Q: How does a binder grip a site made mostly of loops, where aromatic rings sit among positively charged side chains?

The target is a DUF4189 domain-containing protein from Mesorhizobium: MTPRHVKSTIASILAGFLVFTAPGIGTAESLAGSKGETRFYPYLPKNPKDPCTMAYKAYVAAGGHSAYASTPYSRVRSLYIICGSRLNAPSQQAAEELALKSCQATRNSYKVTTGGGCEIAASK

The starting design is an 87-residue minibinder: SDEEVEAAIERYWDIDAEALDLIEEVEAQGGRPASRAQKRRARRLIRKLERIERELRRVANAEYAFQVRRLLANSEEAKSRLRALLQ

Structure prediction before any mutation:
């Protein structure tokens, strides 16, 4: 059996802080199932148990204001995707700030090369 | 539609991954040139990249224009590396 080359494998690192809060004080309409405002389509590894794929699915399923942040995909520069999210925040802006902070904190913890910095891929 | 653009982006990523796998396979050969089978695969992948580039341009919308432009640039580099295998 020929050994697989590590460089061709996409590695995903999930942000370390997922804060789940009970449905909040607002009575806003549920956003569950909505992909929200998409700014770029994030790379999602096909393994359904990949941490970033699971985090994005949780973002889509969340009923409150939520956001998903990710580094961009580039096989030319990097084998790593770093992501972060915030679910059920008080507002879309708060969700974005916290998701981005989570992604950046994880990126700073792991000294790996990504295809770029953390950006908000989608929020609602 | 956004769904069409997103589907095209996913197909691009599959092709790009296959291209990098081939490039690394040849690089692991310790300086030996690509085999005839590897060269055929490289030519096929170049054609696949050219087809998905046309699809990406066809389905791109204003929202995804910046992302598509970045993918097209990445595709050009992938093709350059694949062409190098044909030397």
């Amino acid at each position: 059996m020929t050994p697989r080359h590590v460089k061709s494998t996409i590695a995903s690192i999930l942000a370390g802080f997922l804060v789940f809060t009970a449905p909040g004080i607002g009575t806003a309409e549920s956003l569950a199932g909505s992909k929200g405002e998409t700014r770029f389509y994030p790379y999602l590894p096909k393994n359904p148990k990949d941490p970033c794929t699971m985090a994005y699915k949780a973002y889509v399923a969340a009923g409150g204001h939520s956001a998903y942040a990710s580094t961009p995909y580039s096989r030319v520069r990097s084998l790593y995707i770093i992501c972060g999210s915030r679910l059920n925040a008080p507002s879309q802006q708060a969700a974005e700030e916290l998701a981005l902070k989570s992604c950046q904190a994880t990126r700073n913890s792991y000294k790996v090369t990504t295809g770029g910095g953390c950006e908000i891929a989608a929020s609602k | 539609s956004d769904e069409e653009v997103e589907a095209a982006i996913e197909r691009y990523w599959d092709i790009d991954a296959e291209a990098l796998d081939l490039i690394e396979e040849v690089e692991a050969q310790g300086g030996r040139p690509a085999s005839r089978a590897q060269k055929r695969r490289a030519r096929r992948l170049i054609r696949k990249l050219e087809r998905i580039e046309r699809e990406l341009r066809r389905v791109a919308n204003a929202e995804y224009a910046f992302q598509v432009r970045r993918l097209l640039a990445n595709s050009e580099e992938a093709k350059s590396r694949l062409r190098a295998l044909l030397q």

A: It has to cover nonpolar surface while finding partners for polar groups that give up their water. All structures and outcomes here are computed, not measured.

Q: Which way does binding move with glutamate in place of Leu20, in the binder's first helix?

A: Downward, as predicted. Neither the start nor this variant can be placed reliably on the target, so contacts offer no explanation.

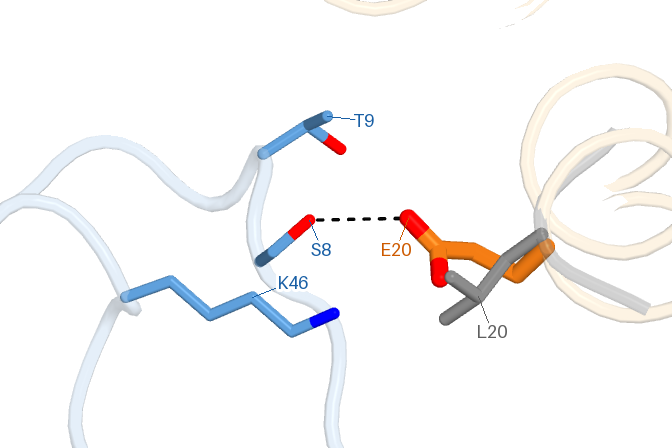
Glutamate (orange) in place of Leu20 (gray), with target Ser8, Thr9 and Lys46 (blue). The close-ups each come from a single predicted structure, whose polar contacts are dashed; the description keeps to bonds found in a majority of the models.

Q: Do alanine in place of Arg70 and leucine in place of Glu77, both in the third helix, improve affinity?

A: No, predicted affinity drops. Two charges go at once, and the binding geometry remains uncertain.

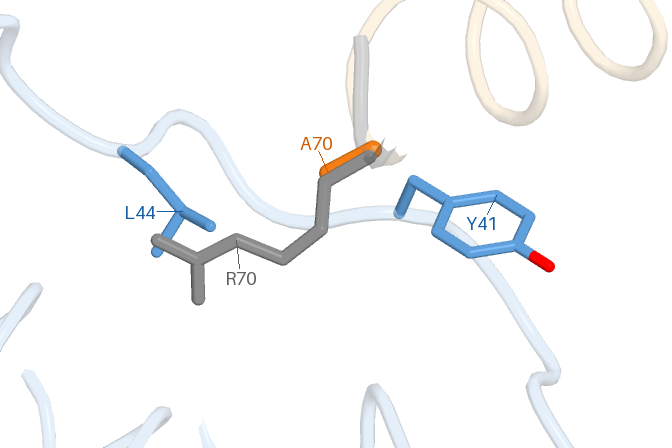
Alanine in place of Arg70, with target Tyr41 and Leu44.

Q: Is aspartate in place of first-helix Trp13, with tryptophan in place of Glu77, harmful or helpful?

A: Harmful in the model. Without a dependable structure, I can't apportion the blame.

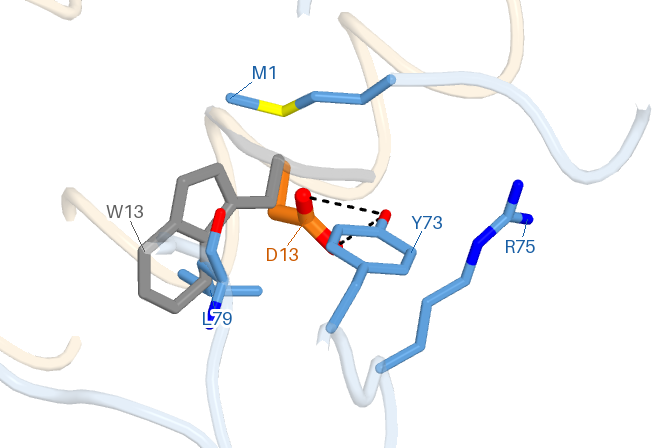
Aspartate in place of Trp13, with target Tyr73, Arg75 and Leu79.

Q: How would you rate serine in place of Gln67, in the third helix?

A: It hurts predicted binding. Serine is shorter, but what either residue touches is unresolved.

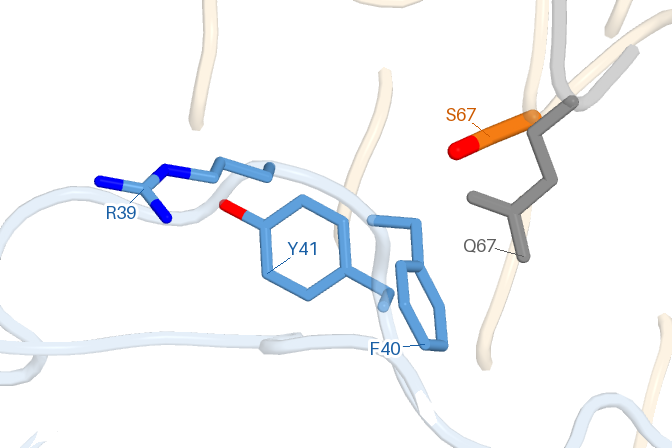
Serine in place of Gln67, with target Arg39, Phe40 and Tyr41.

Q: Does glutamate in place of first-helix Asp14 weaken or strengthen the association?

A: It weakens the computed association despite keeping the charge. No trustworthy contacts say why.

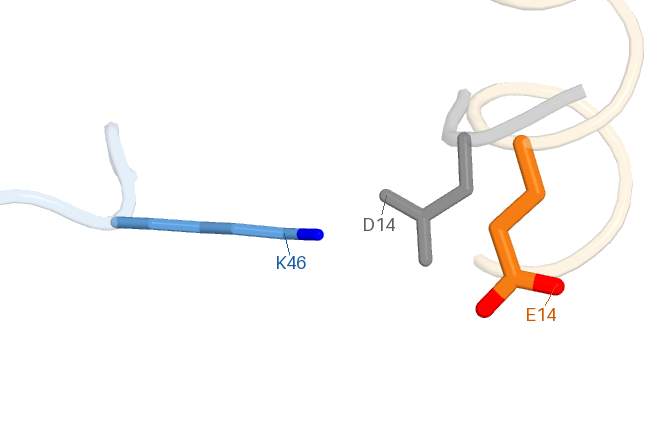
Glutamate in place of Asp14, with target Lys46.

Q: Do glycine in place of first-helix Asp21 and glutamine in place of loop residue Tyr64 tighten or loosen the complex?

A: They loosen the modelled complex, whose arrangement is still doubtful. Glycine may destabilize the helix, or the lost ring may matter.

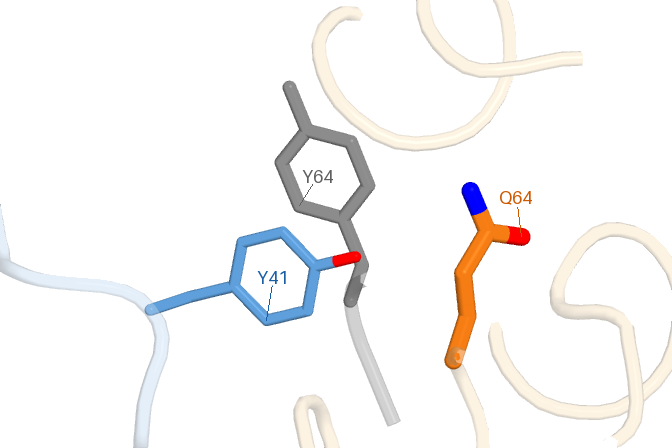
Glutamine in place of Tyr64, with target Tyr41.

Q: Where does binding go with aspartate in place of third-helix Asn74, whose contacts are unknown?

A: Sharply upward, in the prediction. The binder now has a well-defined position, with Asp74 hydrogen-bonding to target Ser74 and forming a salt bridge with target Arg77. A negative charge of nearly the same shape as the amide probably anchors this basic loop. This becomes the working design.

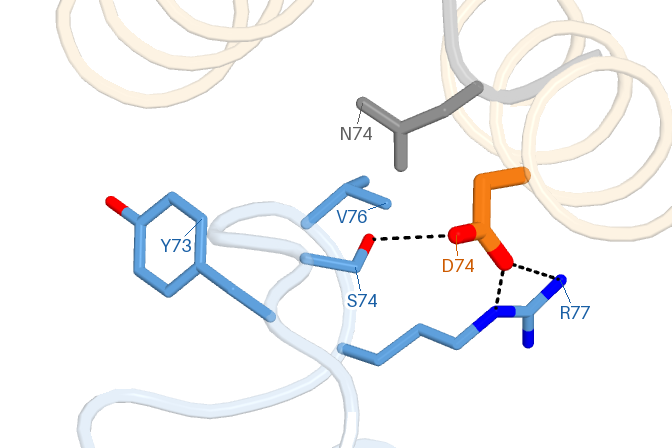
Aspartate in place of Asn74, with target Ser74 and Arg77.

Q: In the first helix, Glu6 touches target Tyr41, while Asp16 touches target Arg75 and hydrogen-bonds to its backbone. Do methionine in place of Glu6 and glutamate in place of Asp16 improve affinity?

A: No, predicted affinity is steady, and neither is kept. Those contacts all survive, which may explain the tie, although Glu16 also reaches target Val76.

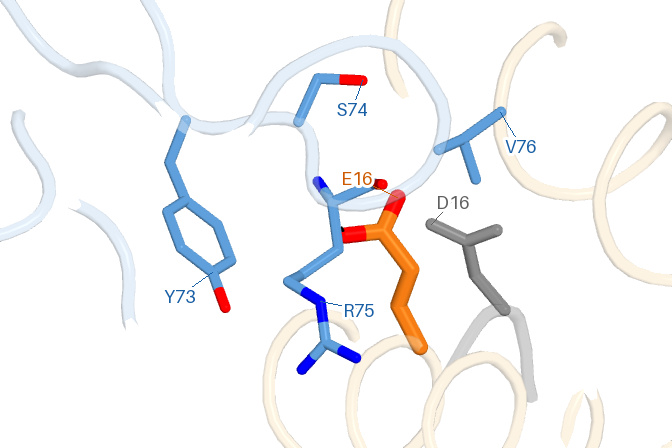
Glutamate in place of Asp16, with target Arg75 and Val76.

Q: Loop residue Glu63 rests against target Thr38, and third-helix Arg81 hydrogen-bonds to the backbone of target Val76. Are arginine in place of Glu63 and lysine in place of Arg81 harmful or helpful?

A: Helpful in the model, and both join the working design. Arg63 hydrogen-bonds to the backbone of target Thr38, while Lys81 lies against target Val76 without the old bond. The new bond may outweigh the lost one, but neither change is tested alone.

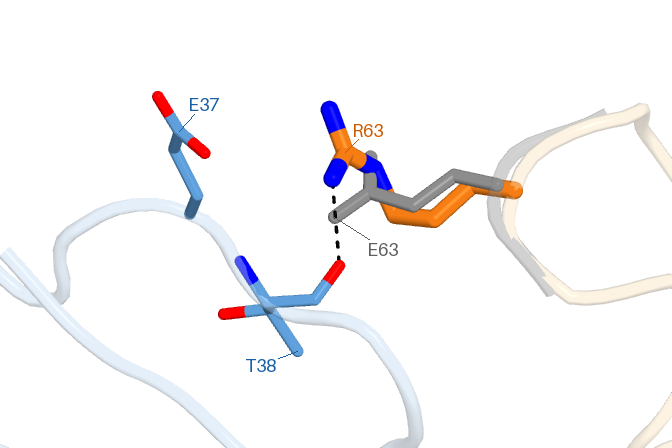
Arginine in place of Glu63, with target Glu37 and Thr38.

Q: Tyr64 nestles against target Thr38, Phe40 and Tyr41. Does asparagine in place of Tyr64 help, hurt or do neither?

A: It hurts predicted binding badly. Asn64 holds no lasting contact, and binder Glu10 and Trp13 lose target Tyr41. New contacts elsewhere, including salt bridges to target Lys35 and Lys46, don't compensate. The ring probably seats the binder on this aromatic patch.

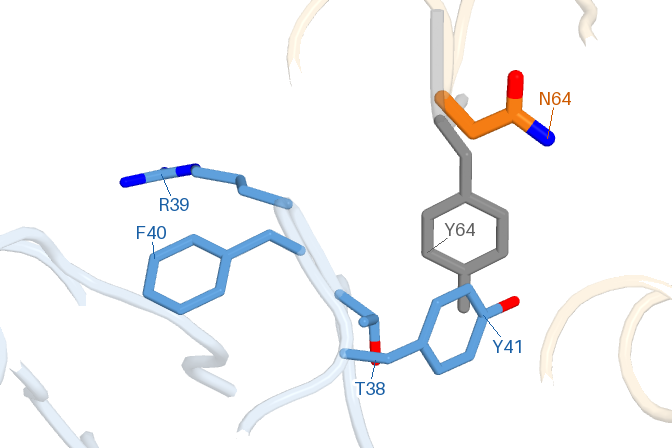
Asparagine in place of Tyr64, with target Thr38, Phe40 and Tyr41.

Q: Gln67 contacts target Phe40 and Tyr41, hydrogen-bonding to the latter's backbone. Does asparagine in place of Gln67 weaken or strengthen the association?

A: It greatly weakens the computed association. Asn67 keeps those contacts, yet binder Asp16 and Asp21 lose their bonds to target Arg75, and binder Arg70 loses its bridge to target Glu119. The shorter side chain may pull the binder out of alignment.

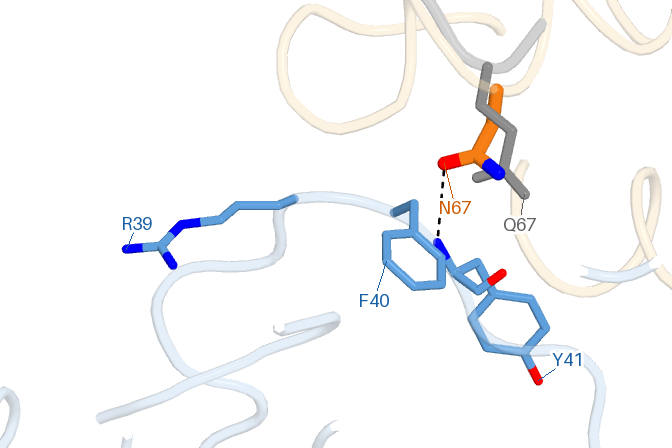
Asparagine in place of Gln67, with target Phe40 and Tyr41.

Q: Glu6 meets target Tyr41, and Lys81 meets target Val76. Do tryptophan in place of Glu6 and phenylalanine in place of Lys81 tighten or loosen the complex?

A: They loosen the modelled complex considerably. Both contacts persist, and Phe81 adds target Met1 and Pro3, so the contacts don't explain the loss.

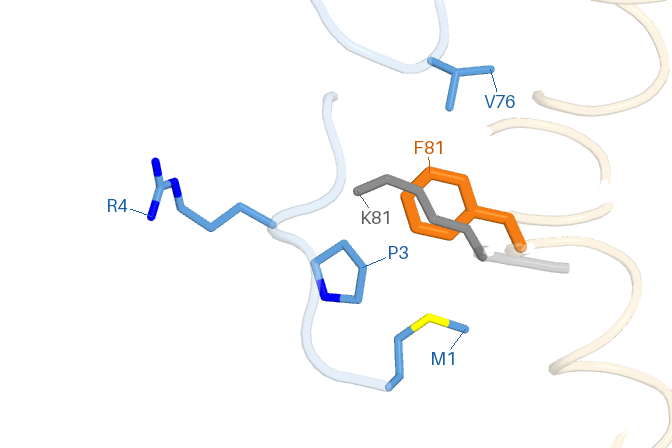
Phenylalanine in place of Lys81, with target Met1, Pro3 and Val76.

Q: In the first helix, Ala17 grazes target Arg75 and Glu24 hydrogen-bonds to target Ser8. Which way does binding move with lysine in place of Ala17 and threonine in place of Glu24?

A: Predicted binding stays about flat, so the working design stands. Lys17 only brushes target Arg75, Thr24 has no stable partner, and binder Asp21 loses its bridge to that arginine. The lost bonds seem dispensable.

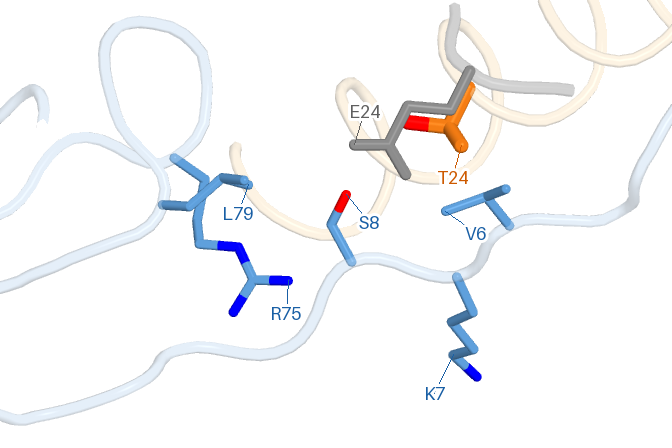
Threonine in place of Glu24, with target Ser8 and Arg75.

Q: Arg70 lies against target Pro72 and pairs with target Glu119. Does tyrosine in place of Arg70 improve affinity?

A: No, expected affinity falls. Tyr70 touches target Pro72 and Arg77 and hydrogen-bonds to the backbone of target Gly115, but these apparently can't replace the salt bridge.

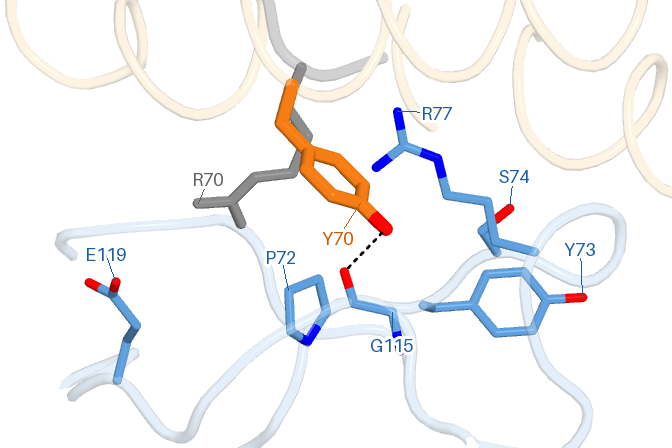
Tyrosine in place of Arg70, with target Pro72, Arg77, Gly115 and Glu119.

Q: Leu20 leans on target Arg75, while third-helix Phe66 has no consistent target contact. Are alanine in place of Leu20 and arginine in place of Phe66 harmful or helpful?

A: Helpful, by prediction, and both enter the working design. Ala20 touches target Arg75 and Val76, while Arg66 remains without a target partner. Alanine may let the loop approach, or arginine may suit an exposed position; their contributions can't be separated.

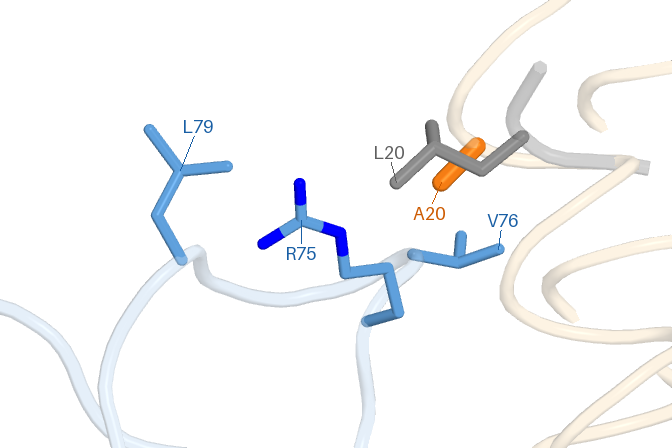
Alanine in place of Leu20, with target Arg75, Val76 and Leu79.

Q: Arg63 bonds to the backbone of target Thr38, and third-helix Ala78 touches target Val76. How do you rate histidine in place of Arg63 with aspartate in place of Ala78?

A: The pair hurts modelled binding. His63 shifts to target Glu37 and Arg39, bonding backbone to backbone with the latter, and binder Tyr64 trades target Thr38 for Arg39. Asp78 still meets target Val76. Despite added contacts elsewhere, the shift or a charge against valine could be costly.

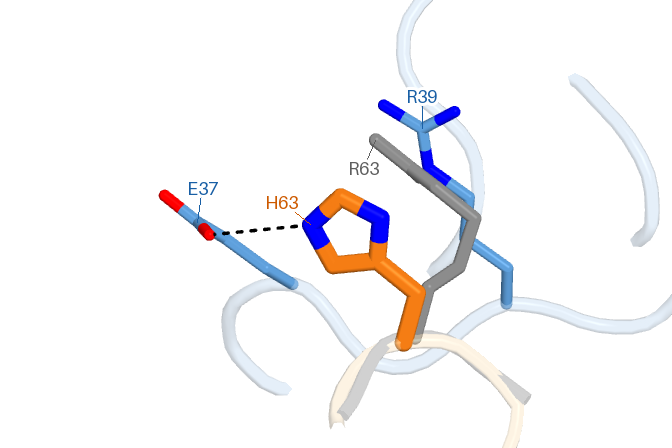
Histidine in place of Arg63, with target Glu37 and Arg39.

Q: Asp14 forms a salt bridge with target Lys46. Does threonine in place of Asp14 weaken or strengthen the association?

A: Neither, in the model, so aspartate stays. Thr14 finds no regular partner, suggesting that this bridge contributes little.

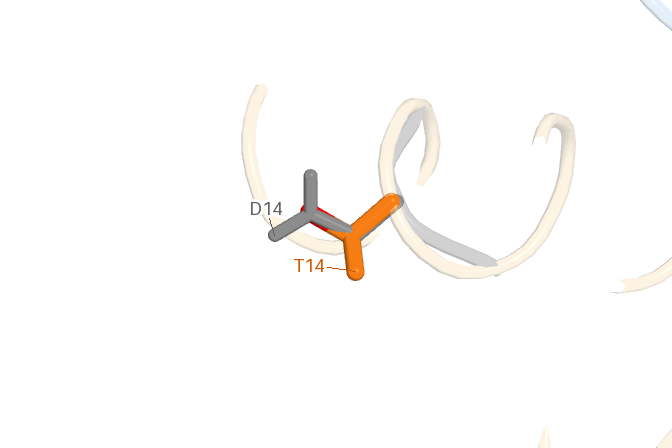
Threonine in place of Asp14, with no target residue near enough to draw.

Q: Arg63 holds the backbone of target Thr38, and third-helix Ala73 skims target Arg77. Do asparagines in place of Arg63 and Ala73 tighten or loosen the complex?

A: They loosen the predicted complex. Asn63 only grazes target Thr38 and Arg39, and Asn73 makes no sustained contact. Losing the backbone bond may matter, as with histidine, though both variants carry a second change.

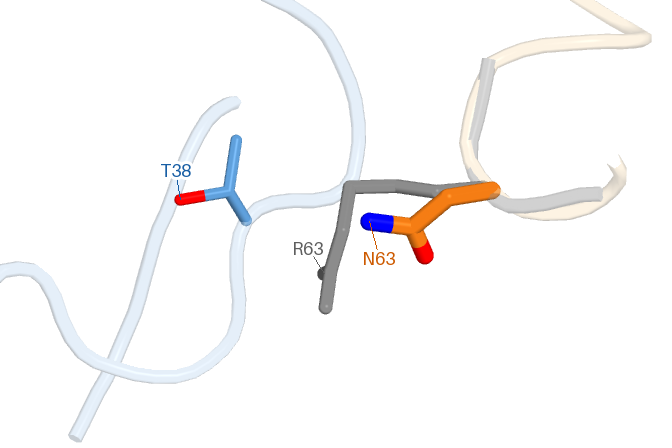
Asparagine in place of Arg63, with target Thr38.

Q: Which design comes out best overall?

A: The working design carrying Ala20, Arg63, Arg66, Asp74 and Lys81. It is predicted to bind far better than the start, with a confidently modelled interface.

Its sequence is: SDEEVEAAIERYWDIDAEAADLIEEVEAQGGRPASRAQKRRARRLIRKLERIERELRRVANARYARQVRRLLADSEEAKSKLRALLQ

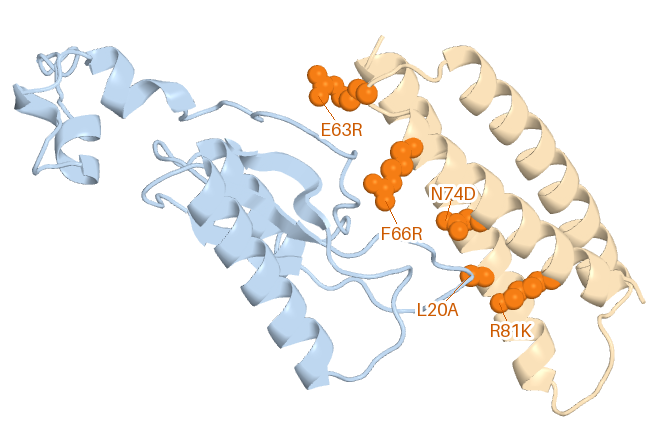
The whole complex, with the target pale blue, the binder pale orange and side chains that differ from the start as orange spheres.

Q: What does this target want from a binder?

A: Most clearly, the predictions favor aspartate at binder position 74, facing target Ser74 and Arg77. They also favor tyrosine at 64 and glutamine's full reach at 67 against target Phe40 and Tyr41, plus arginine at 70 for target Glu119. Binder Trp13 lies against several target tyrosines, and Glu77 adds a bridge to target Arg77, though neither is changed alone.

Paired changes give softer support to alanine at 20 and 78, arginine at 63 and 66, and lysine at 81. The predictions argue against shrinking 64 or 67, removing the charge at 70, or putting bulky aromatics at 6 and 81 together. They favor well-placed charges and side chains of suitable length over simply adding contacts.